Engineer: The target is a GAF domain-containing protein from Neorhizobium. Its site is a largely acidic surface of helices and loops, with aromatic residues alongside.

The target sequence is: MMDKRLIERELLLSALDEDAVLSAAENLLEKTGADVNEVLAFACRLAEDGFLEFYKYADDQAPVVIGPEEILTEIRDEPYGVFLQQTDATAGRLAILSQDGDGPVSA

The starting binder is an antibody Fv: VH: QVQLQESGPGLVKPSQTLSLTCTVSGYSITSRLDINWIRQHPGKGLEWIGYIDEDGNTNYNPSLKSRVTISRDTSKNQFSLKLSSVTAADTAVYYCARLRERLSYWGQGTLVTVSS VL: DVVMTQSPLSLPVTLGQPASISCRSSQSLVNSWGRRFLEWFQQRPGQSPRLLIYGGSKRASGVPDRFSGSGSGTDFTLKISRVEAEDVGVYYCYQSKEFPYTFGQGTKLEIK

Predicted complex (target, then binder):
């Protein structure tokens, strides 16, 4: 995984946009060269830590939150049918990442 | 909810520059705003004008590229469309749209008439 | 440029009957991972376009299940299983795989 800070920021922004998680991982592969499976694993760790969630639509009904342990199976069945969404912690985590980019100079 | 609103003069004289603004609201983190400009001539279909991404990179319809400029004012969550040397053929409803995979947002559109 | 060709351009339909709209692209709209960059928009009279179908086949939120999308590669289809009066409008296919992004010509659906 090439740049964990950049990948985390892009995944959290994708959660604000409710992108398909596979689409987000593919865009990060194109932008950064990061392996899709490693990006998906990172997204799962962010979900475990409460910084984003996964959901799908069951038969075009209201969204159903799914756990990180389920997303690989769900992606196999419907590759672009698993979406990211924000949690109460998403914006705060993004603000911390942005401050590091806009605040004191990093070495 | 994300909302887009186009604004600008409804009437522009031939040979002048058409100038429109798209204002985005309801999006609390603005570092990833990207916008398409799209127009629709009276009684006709949709024509993509161009796109500006979150980094300010633009792509324009080649049919309009010599006359179009799209820009972003990040301090105001606003995007600008400028189309120079207009003729009556540029009379259309102009839309700004944020087109994401699952989520798509369109402004209400604004009619711009090019007439003496 | 990716040319998007819709057929038919005019579609008069009897209420309650099915409707089908074809969209063909001059290049594949599917990337090497299988992602389909094809959307269908509906524009009702006097309104802005709205998203009906994304990724070739997925219904957008709030879209009735009588709408379905199918296809892959260069050939895509929008179907309405039973046309209702509220379905009157113009339907556009749209690709966002390659710049410039392009729309089909539109298909005007009218009730006979």
């Amino acid at each position: 995984m090439m740049d964990k800070r950049l990948i985390e920021r892009e995944l959290l922004l994708s959660a604000l946009d409710e992108d398909a998680v596979l689409s987000a991982a593919e865009n990060l592969l194109e932008k950064t060269g990061a392996d899709v499976n490693e990006v998906l694993a990172f997204a799962c760790r962010l979900a475990e830590d409460g910084f984003l969630e996964f959901y799908k639509y069951a038969d075009d009904q209201a969204p159903v939150v799914i756990g990180p342990e389920e997303i690989l199976t769900e992606i196999r069945d419907e590759p672009y049918g698993v979406f990211l969404q924000q949690t109460d912690a998403t914006a705060g985590r993004l603000a911390i990442l942005s401050q590091d980019g806009d605040g004191p100079v990093s070495a | 909810q994300v909302q887009l609103q186009e604004s600008g003069p409804g009437l522009v004289k031939p040979s002048q520059t058409l100038s429109l603004t798209c204002t985005v609201s309801g999006y609390s983190i603005t570092s990833r705003l990207d916008i398409n400009w799209i127009r629709q001539h009276p009684g006709k279909g949709l024509e993509w004008i161009g796109y500006i991404d979150e980094d300010g990179n633009t792509n324009y319809n080649p049919s309009l590229k010599s006359r179009v400029t799209i820009s972003r004012d990040t301090s105001k969550n606003q995007f600008s469309l400028k189309l120079s040397s207009v003729t009556a053929a540029d009379t259309a409803v102009y839309y700004c749209a944020r087109l994401r995979e699952r989520l798509s947002y369109w402004g209400q559109g604004t009619l711009v008439t090019v007439s003496s | 440029d990716v040319v998007m060709t819709q057929s038919p351009l005019s579609l008069p339909v009897t209420l309650g009957q099915p409707a089908s709209i074809s969209c063909r692209s001059s290049q594949s709209l599917v990337n090497s991972w299988g992602r389909r960059f094809l959307e269908w928009f509906q524009q009702r009279p006097g309104q802005s376009p709205r998203l009906l179908i994304y990724g070739g086949s997925k219904r957008a939120s709030g879209v009735p299940d009588r709408f379905s999308g199918s296809g892959s590669g260069t050939d895509f289809t929008l179907k309405i299983s039973r046309v209702e009066a509220e379905d009157v409008g113009v339907y556009y296919c749209y690709q966002s795989k390659e710049f410039p992004y392009t729309f089909g010509q539109g298909t005007k659906l009218e009730i006979k």

How do they meet?

Analyst: All the structures and outcomes here are computed, and none has been tested by experiment. Numbering runs sequentially along each chain, without an antibody scheme. Heavy Arg32, Arg98, Arg100 and Arg102 form salt bridges with the target's acidic loop of Asp17, Glu18 and Asp19. Light Trp33 rests against target Glu26, and light Arg35 against target Tyr80.

Engineer: What happens in the first trial, heavy R100K with light S61F?

Analyst: The modelled interaction gets weaker, so the start remains the running best. Heavy Arg100, in CDR-H3, pairs with target Asp17 and Asp19, while light Ser61 has no consistent partner. The variant cannot be placed reliably, and neither change can be blamed alone.

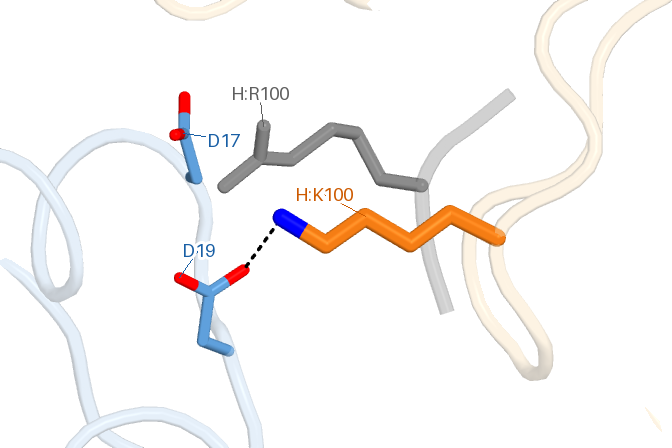
Heavy R100K beside target Asp17 and Asp19, with the old side chain gray, the new one orange and target residues blue. The close-ups each come from a single predicted structure, whose polar contacts are dashed; a bond that most other predictions lack is treated as absent in the text.

Engineer: What about light G34L?

Analyst: It also weakens the modelled interaction and is dropped. This CDR-L1 glycine only grazes target Tyr80. Leucine may crowd the loop or restrict its backbone, but there is no dependable pose to confirm that.

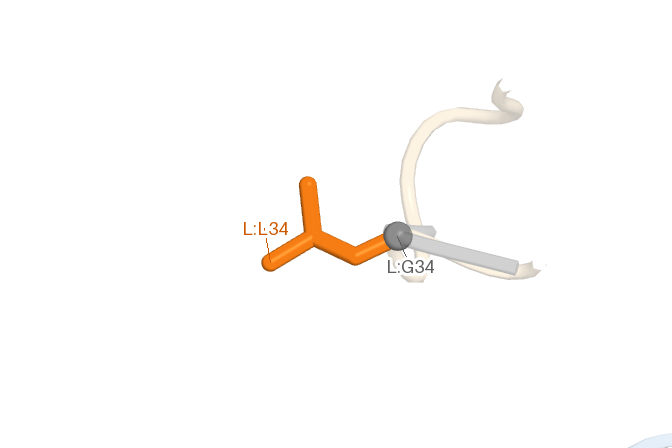
Light G34L, with no target residue close enough to be drawn.

Engineer: And heavy S31G with light N31R?

Analyst: The modelled interaction gets stronger, and both changes carry forward. Light Asn31 only brushes target Glu26 and Tyr80, whereas the longer, positive arginine forms a salt bridge with target Glu30. Heavy position 31, in CDR-H1, stays marginal near target Leu13. Light Arg35 also gains a hydrogen bond to target Asn27, though some packing against target Tyr57 and Phe83 goes. The new charge pair is a plausible cause, but the trial does not isolate it.

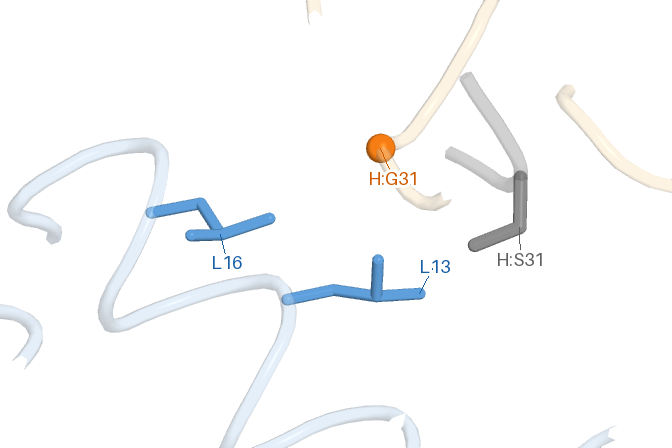
Heavy S31G near target Leu13 and Leu16, with the old binder laid onto the new pose.

Engineer: How does heavy R98Y fare?

Analyst: The modelled interaction becomes much weaker, so arginine stays. Heavy Arg98, in CDR-H3, makes a salt bridge with target Asp17. The variant has no reliable pose, but a neutral ring cannot replace that charge pair, which probably contributes to the loss.

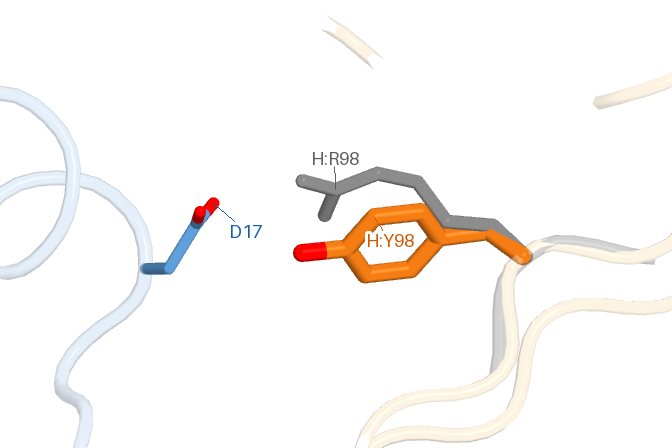
Heavy R98Y near target Asp17, with the variant laid onto the earlier design's pose.

Engineer: What comes of heavy G31L/R102K with light R35P?

Analyst: A far weaker modelled interaction, and none of it is kept. In the running best, heavy Arg102 pairs with target Glu18, hydrogen bonds to its backbone and to Tyr55, and lies against Phe83. Light Arg35 engages target Ser23, Asn27 and Tyr80, while heavy Gly31 is peripheral. Lysine lacks arginine's flat hydrogen-bonding head, and proline has neither its reach nor a backbone NH. Either could matter, as could the added leucine, but the variant's placement is uncertain.

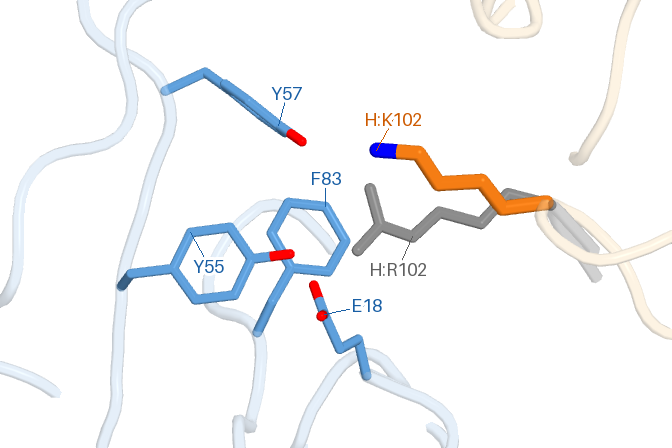
Heavy R102K near target Glu18, Tyr55, Tyr57 and Phe83, with the variant laid onto the earlier design's pose.

Engineer: What does heavy L103K do?

Analyst: It strengthens the modelled interaction and joins the running best. Leucine at this CDR-H3 position lies against target Asp17. Lysine keeps that contact and adds packing and a salt bridge with target Glu18, so charge matching is a likely explanation. The pose also shifts, and heavy Arg32 loses its pairing with target Glu10 and approaches the like-charged Arg9.

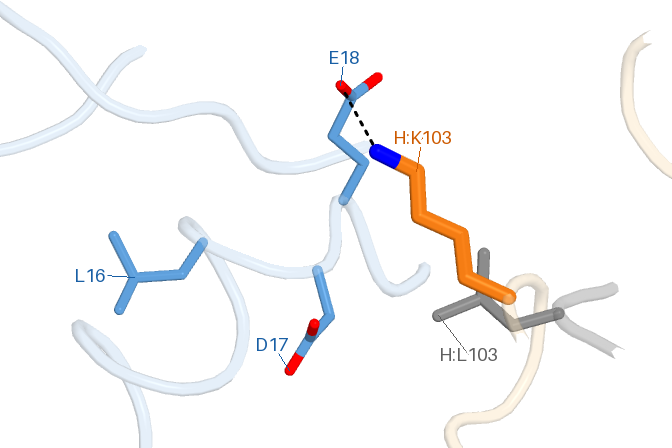
Heavy L103K with target Leu16, Asp17 and Glu18.

Engineer: And heavy T30V?

Analyst: The modelled interaction strengthens again, and valine is kept. The CDR-H1 threonine touches target Ala95 and hydrogen bonds through its backbone to Ser98, which valine merely skims. Neighbouring heavy Ile29, however, gains a hydrophobic contact with target Leu94. The benefit may be indirect, since valine's own contacts do not explain it.

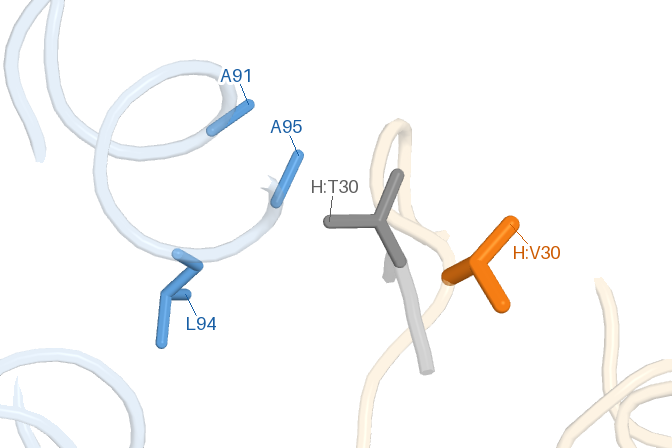
Heavy T30V with target Ala91, Leu94 and Ala95.

Engineer: How about heavy E54D?

Analyst: The modelled interaction is about the same, so the change is not adopted. The shorter CDR-H2 acid keeps the salt bridge to target Lys31 and adds one to Arg9, but remains near the negative Glu10. An extra charge pair brings no evident gain in this mixed patch.

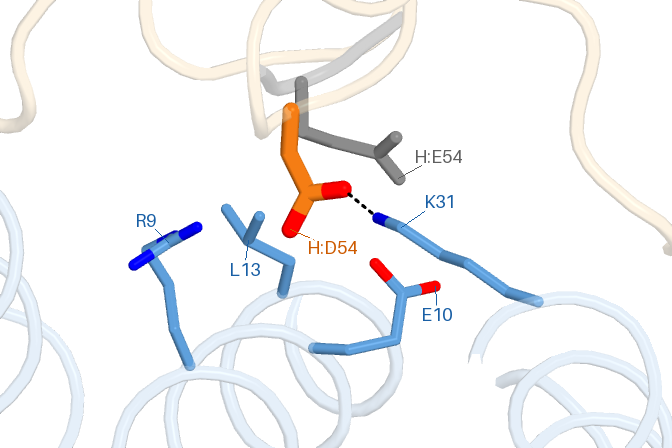
Heavy E54D with target Arg9, Glu10, Leu13 and Lys31.

Engineer: What follows from light K58G?

Analyst: The modelled interaction holds level, and the running best keeps lysine. Glycine removes a CDR-L2 salt bridge to target Glu78, while the pose shifts and heavy Arg32 gains pairings with target Glu10 and Asp17. Either the lost bridge matters little or those gains offset it.

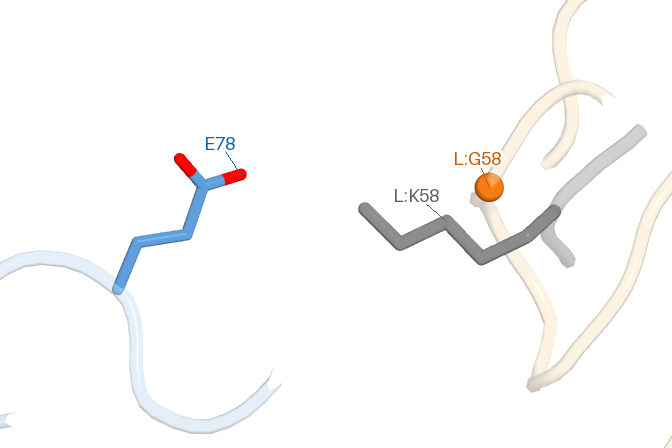
Light K58G with target Glu78.

Engineer: And heavy G31D/R102N with light R35V?

Analyst: The modelled interaction gets much weaker, and all are discarded. Asparagine and valine are probably too short to reproduce the contacts of heavy Arg102 with target Glu18, Tyr55 and Phe83, or of light Arg35 with target Ser23, Asn27 and Tyr80. Heavy Asp31 also adds negative charge against an acidic target. No trustworthy pose emerges, and the effects cannot be separated.

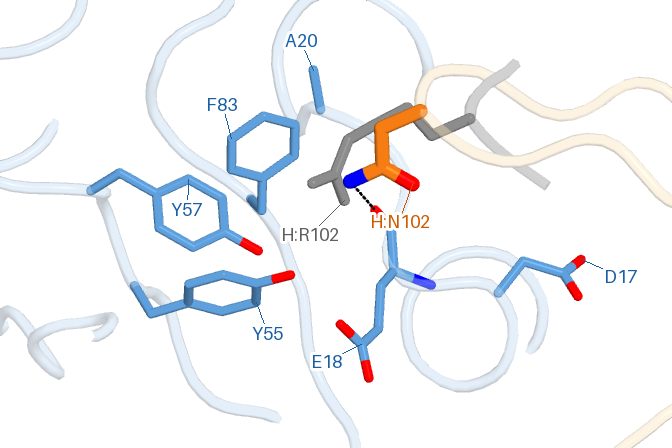
Heavy R102N with target Asp17, Glu18, Ala20, Tyr55, Tyr57 and Phe83.

Engineer: What about heavy E54D/R100P with light W33Y?

Analyst: Together they make the modelled interaction stronger and become the running best. Light Tyr33 gives up tryptophan's contacts with target Leu22 and Val36, keeps Glu26 and Tyr80, and gains packing and a hydrogen bond with Glu30, a suitable partner for a hydroxyl. Heavy Pro100 still rests on target Asp17 but loses arginine's salt bridges and its hydrogen bond to Ser14. It may compensate by stiffening the loop. Heavy Asp54 pairs with target Arg9 instead of Lys31, and in the shifted pose heavy Arg32 regains target Glu10 and Leu13. Heavy E54D is neutral alone, so the gain probably involves the other changes or the combination.

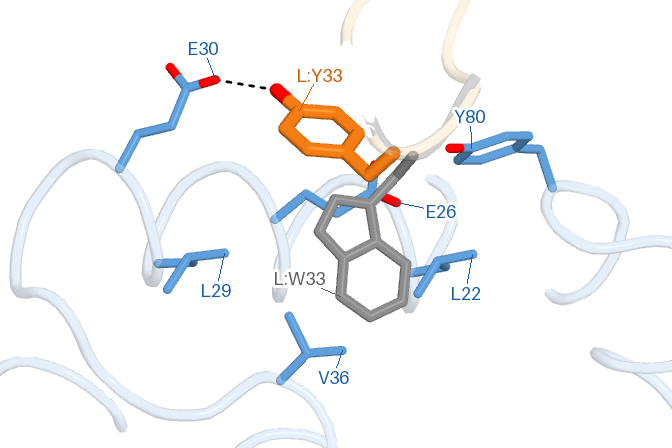
Light W33Y with target Leu22, Glu26, Leu29, Glu30, Val36 and Tyr80.

Engineer: How does heavy D54Q compare?

Analyst: There is no appreciable change in the modelled interaction, so aspartate stays. Glutamine lies against target Leu13, giving up both the attraction to Arg9 and the repulsion from Glu10. Those effects may roughly cancel.

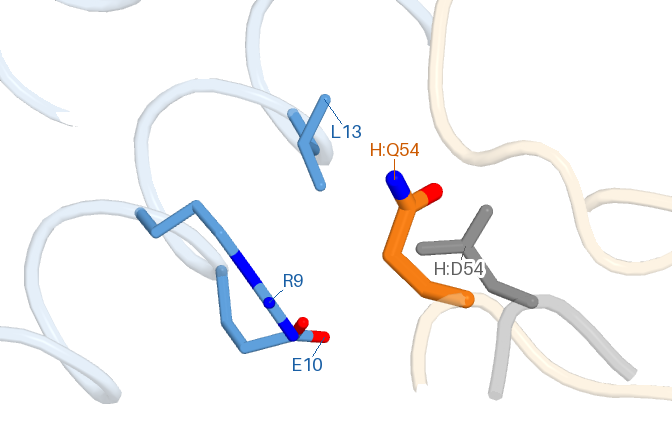
Heavy D54Q with target Arg9, Glu10 and Leu13.

Engineer: What does light K58G do in this background?

Analyst: It again leaves the modelled interaction about level and is not kept. Light Lys58 now hardly reaches target Glu78, and glycine has no lasting contact. Both trials suggest that this side chain is dispensable.

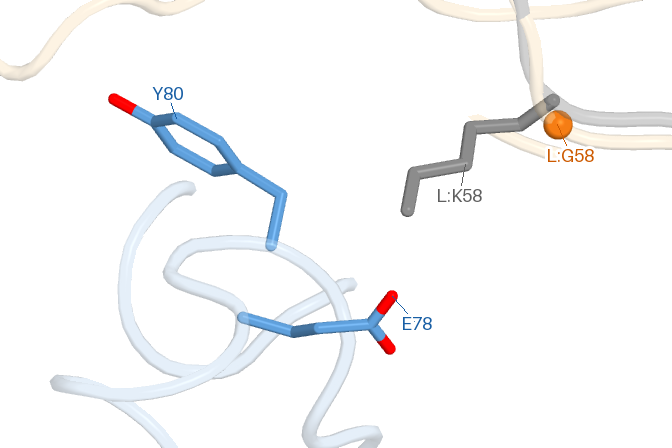
Light K58G with target Glu78 and Tyr80.

Engineer: And heavy R32Y/P100K/K103H?

Analyst: The modelled interaction is essentially unchanged, as is the running best. Heavy Tyr32 trades arginine's salt bridges with target Glu10 and Asp17 for packing against Arg9, Gly103 and Pro104, while keeping Leu13. Heavy Lys100 touches target Asp17 as proline does, and heavy His103 loses the bridge to target Glu18. The pose shifts, bringing heavy Tyr27 onto target Leu16 and heavy Ile29 onto target Leu94. Added packing may make up for the lost charge pairs.

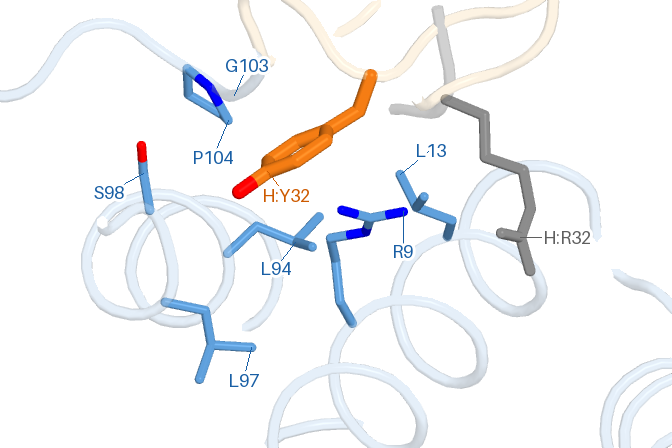
Heavy R32Y near target Arg9, Leu13, Gly103 and Pro104, with the old binder laid onto the new pose.

Engineer: What happens with heavy K103F?

Analyst: The modelled interaction weakens sharply, so lysine stays. Phenylalanine cannot form lysine's salt bridge with target Glu18, and the variant has no convincing placement. Charge is unlikely to be the whole reason, since leucine and, in combination, histidine are accommodated here. A bulky nonpolar ring may fit poorly against the acidic loop.

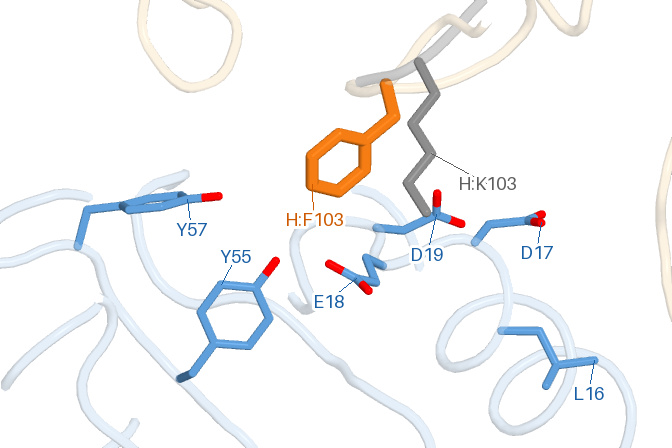
Heavy K103F with target Leu16, Asp17, Glu18, Asp19, Tyr55 and Tyr57.

Engineer: How about light Y33W?

Analyst: The modelled interaction stays much the same, and tyrosine is retained. Tryptophan lies against target Glu26 and Leu29, without tyrosine's hydrogen bonds to Glu30 and Tyr80. Either ring seems to serve, which argues against crediting tyrosine alone for the earlier combined gain.

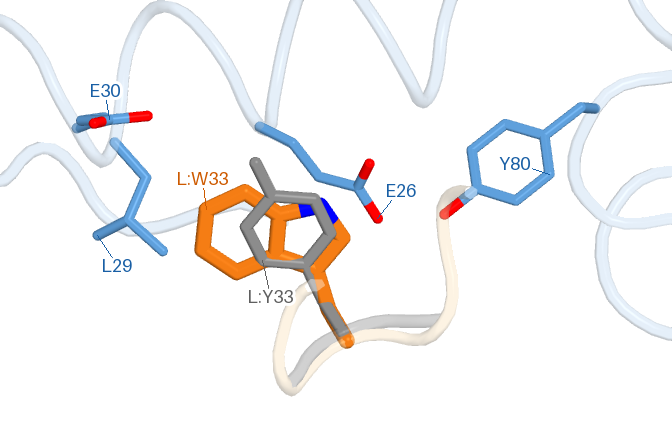
Light Y33W with target Glu26, Leu29, Glu30 and Tyr80.

Engineer: And light R35T?

Analyst: The modelled interaction gets far weaker, and the change is rejected. Light Arg35 hydrogen bonds to target Ser23 and Asn27, lies along Ser23 and Tyr80, and bonds to Tyr80 through its own backbone. Threonine offers only hydrogen bonding to Tyr80, and light Tyr33 loses its hold on target Glu30. This lone change suggests that arginine's reach and hydrogen bonding matter here.

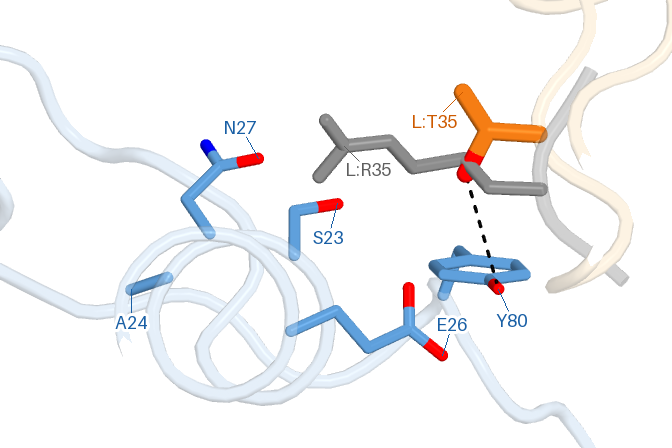
Light R35T with target Ser23, Ala24, Glu26, Asn27 and Tyr80.

Engineer: Which design is best overall?

Analyst: The one carrying heavy T30V/S31G/E54D/R100P/L103K and light N31R/W33Y. Its modelled interaction is far stronger than the start's, and its interface is predicted with confidence.

Its sequence is: VH: QVQLQESGPGLVKPSQTLSLTCTVSGYSIVGRLDINWIRQHPGKGLEWIGYIDDDGNTNYNPSLKSRVTISRDTSKNQFSLKLSSVTAADTAVYYCARLPERKSYWGQGTLVTVSS VL: DVVMTQSPLSLPVTLGQPASISCRSSQSLVRSYGRRFLEWFQQRPGQSPRLLIYGGSKRASGVPDRFSGSGSGTDFTLKISRVEAEDVGVYYCYQSKEFPYTFGQGTKLEIK

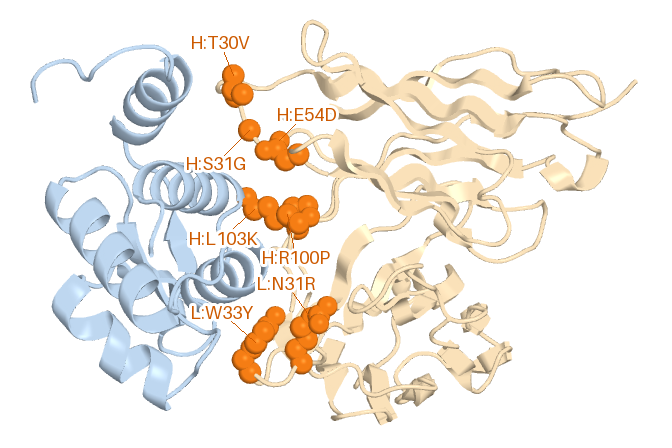
The whole final complex, with the target pale blue, the binder pale orange and side chains that differ from the start as orange spheres.

Engineer: So what does this target want from a binder?

Analyst: The predictions favor long, positive side chains at particular places: heavy Arg98 at target Asp17, heavy Lys103 at target Glu18, and light Arg35 across target Ser23, Asn27 and Tyr80. Single changes support each of these. Heavy Arg102 at target Glu18, Tyr55 and Phe83, and light Arg31 at target Glu30, also look useful, though that evidence comes from combined changes. Valine is favored over threonine at heavy 30, and either tyrosine or tryptophan suits light 33 against target Glu26.

Not every salt bridge appears necessary. Heavy 54 and light 58 tolerate neutral residues, as do heavy 32 and 100 alongside other changes. The predictions argue against tyrosine at heavy 98, phenylalanine at heavy 103, leucine in place of light Gly34, and a short side chain at light 35.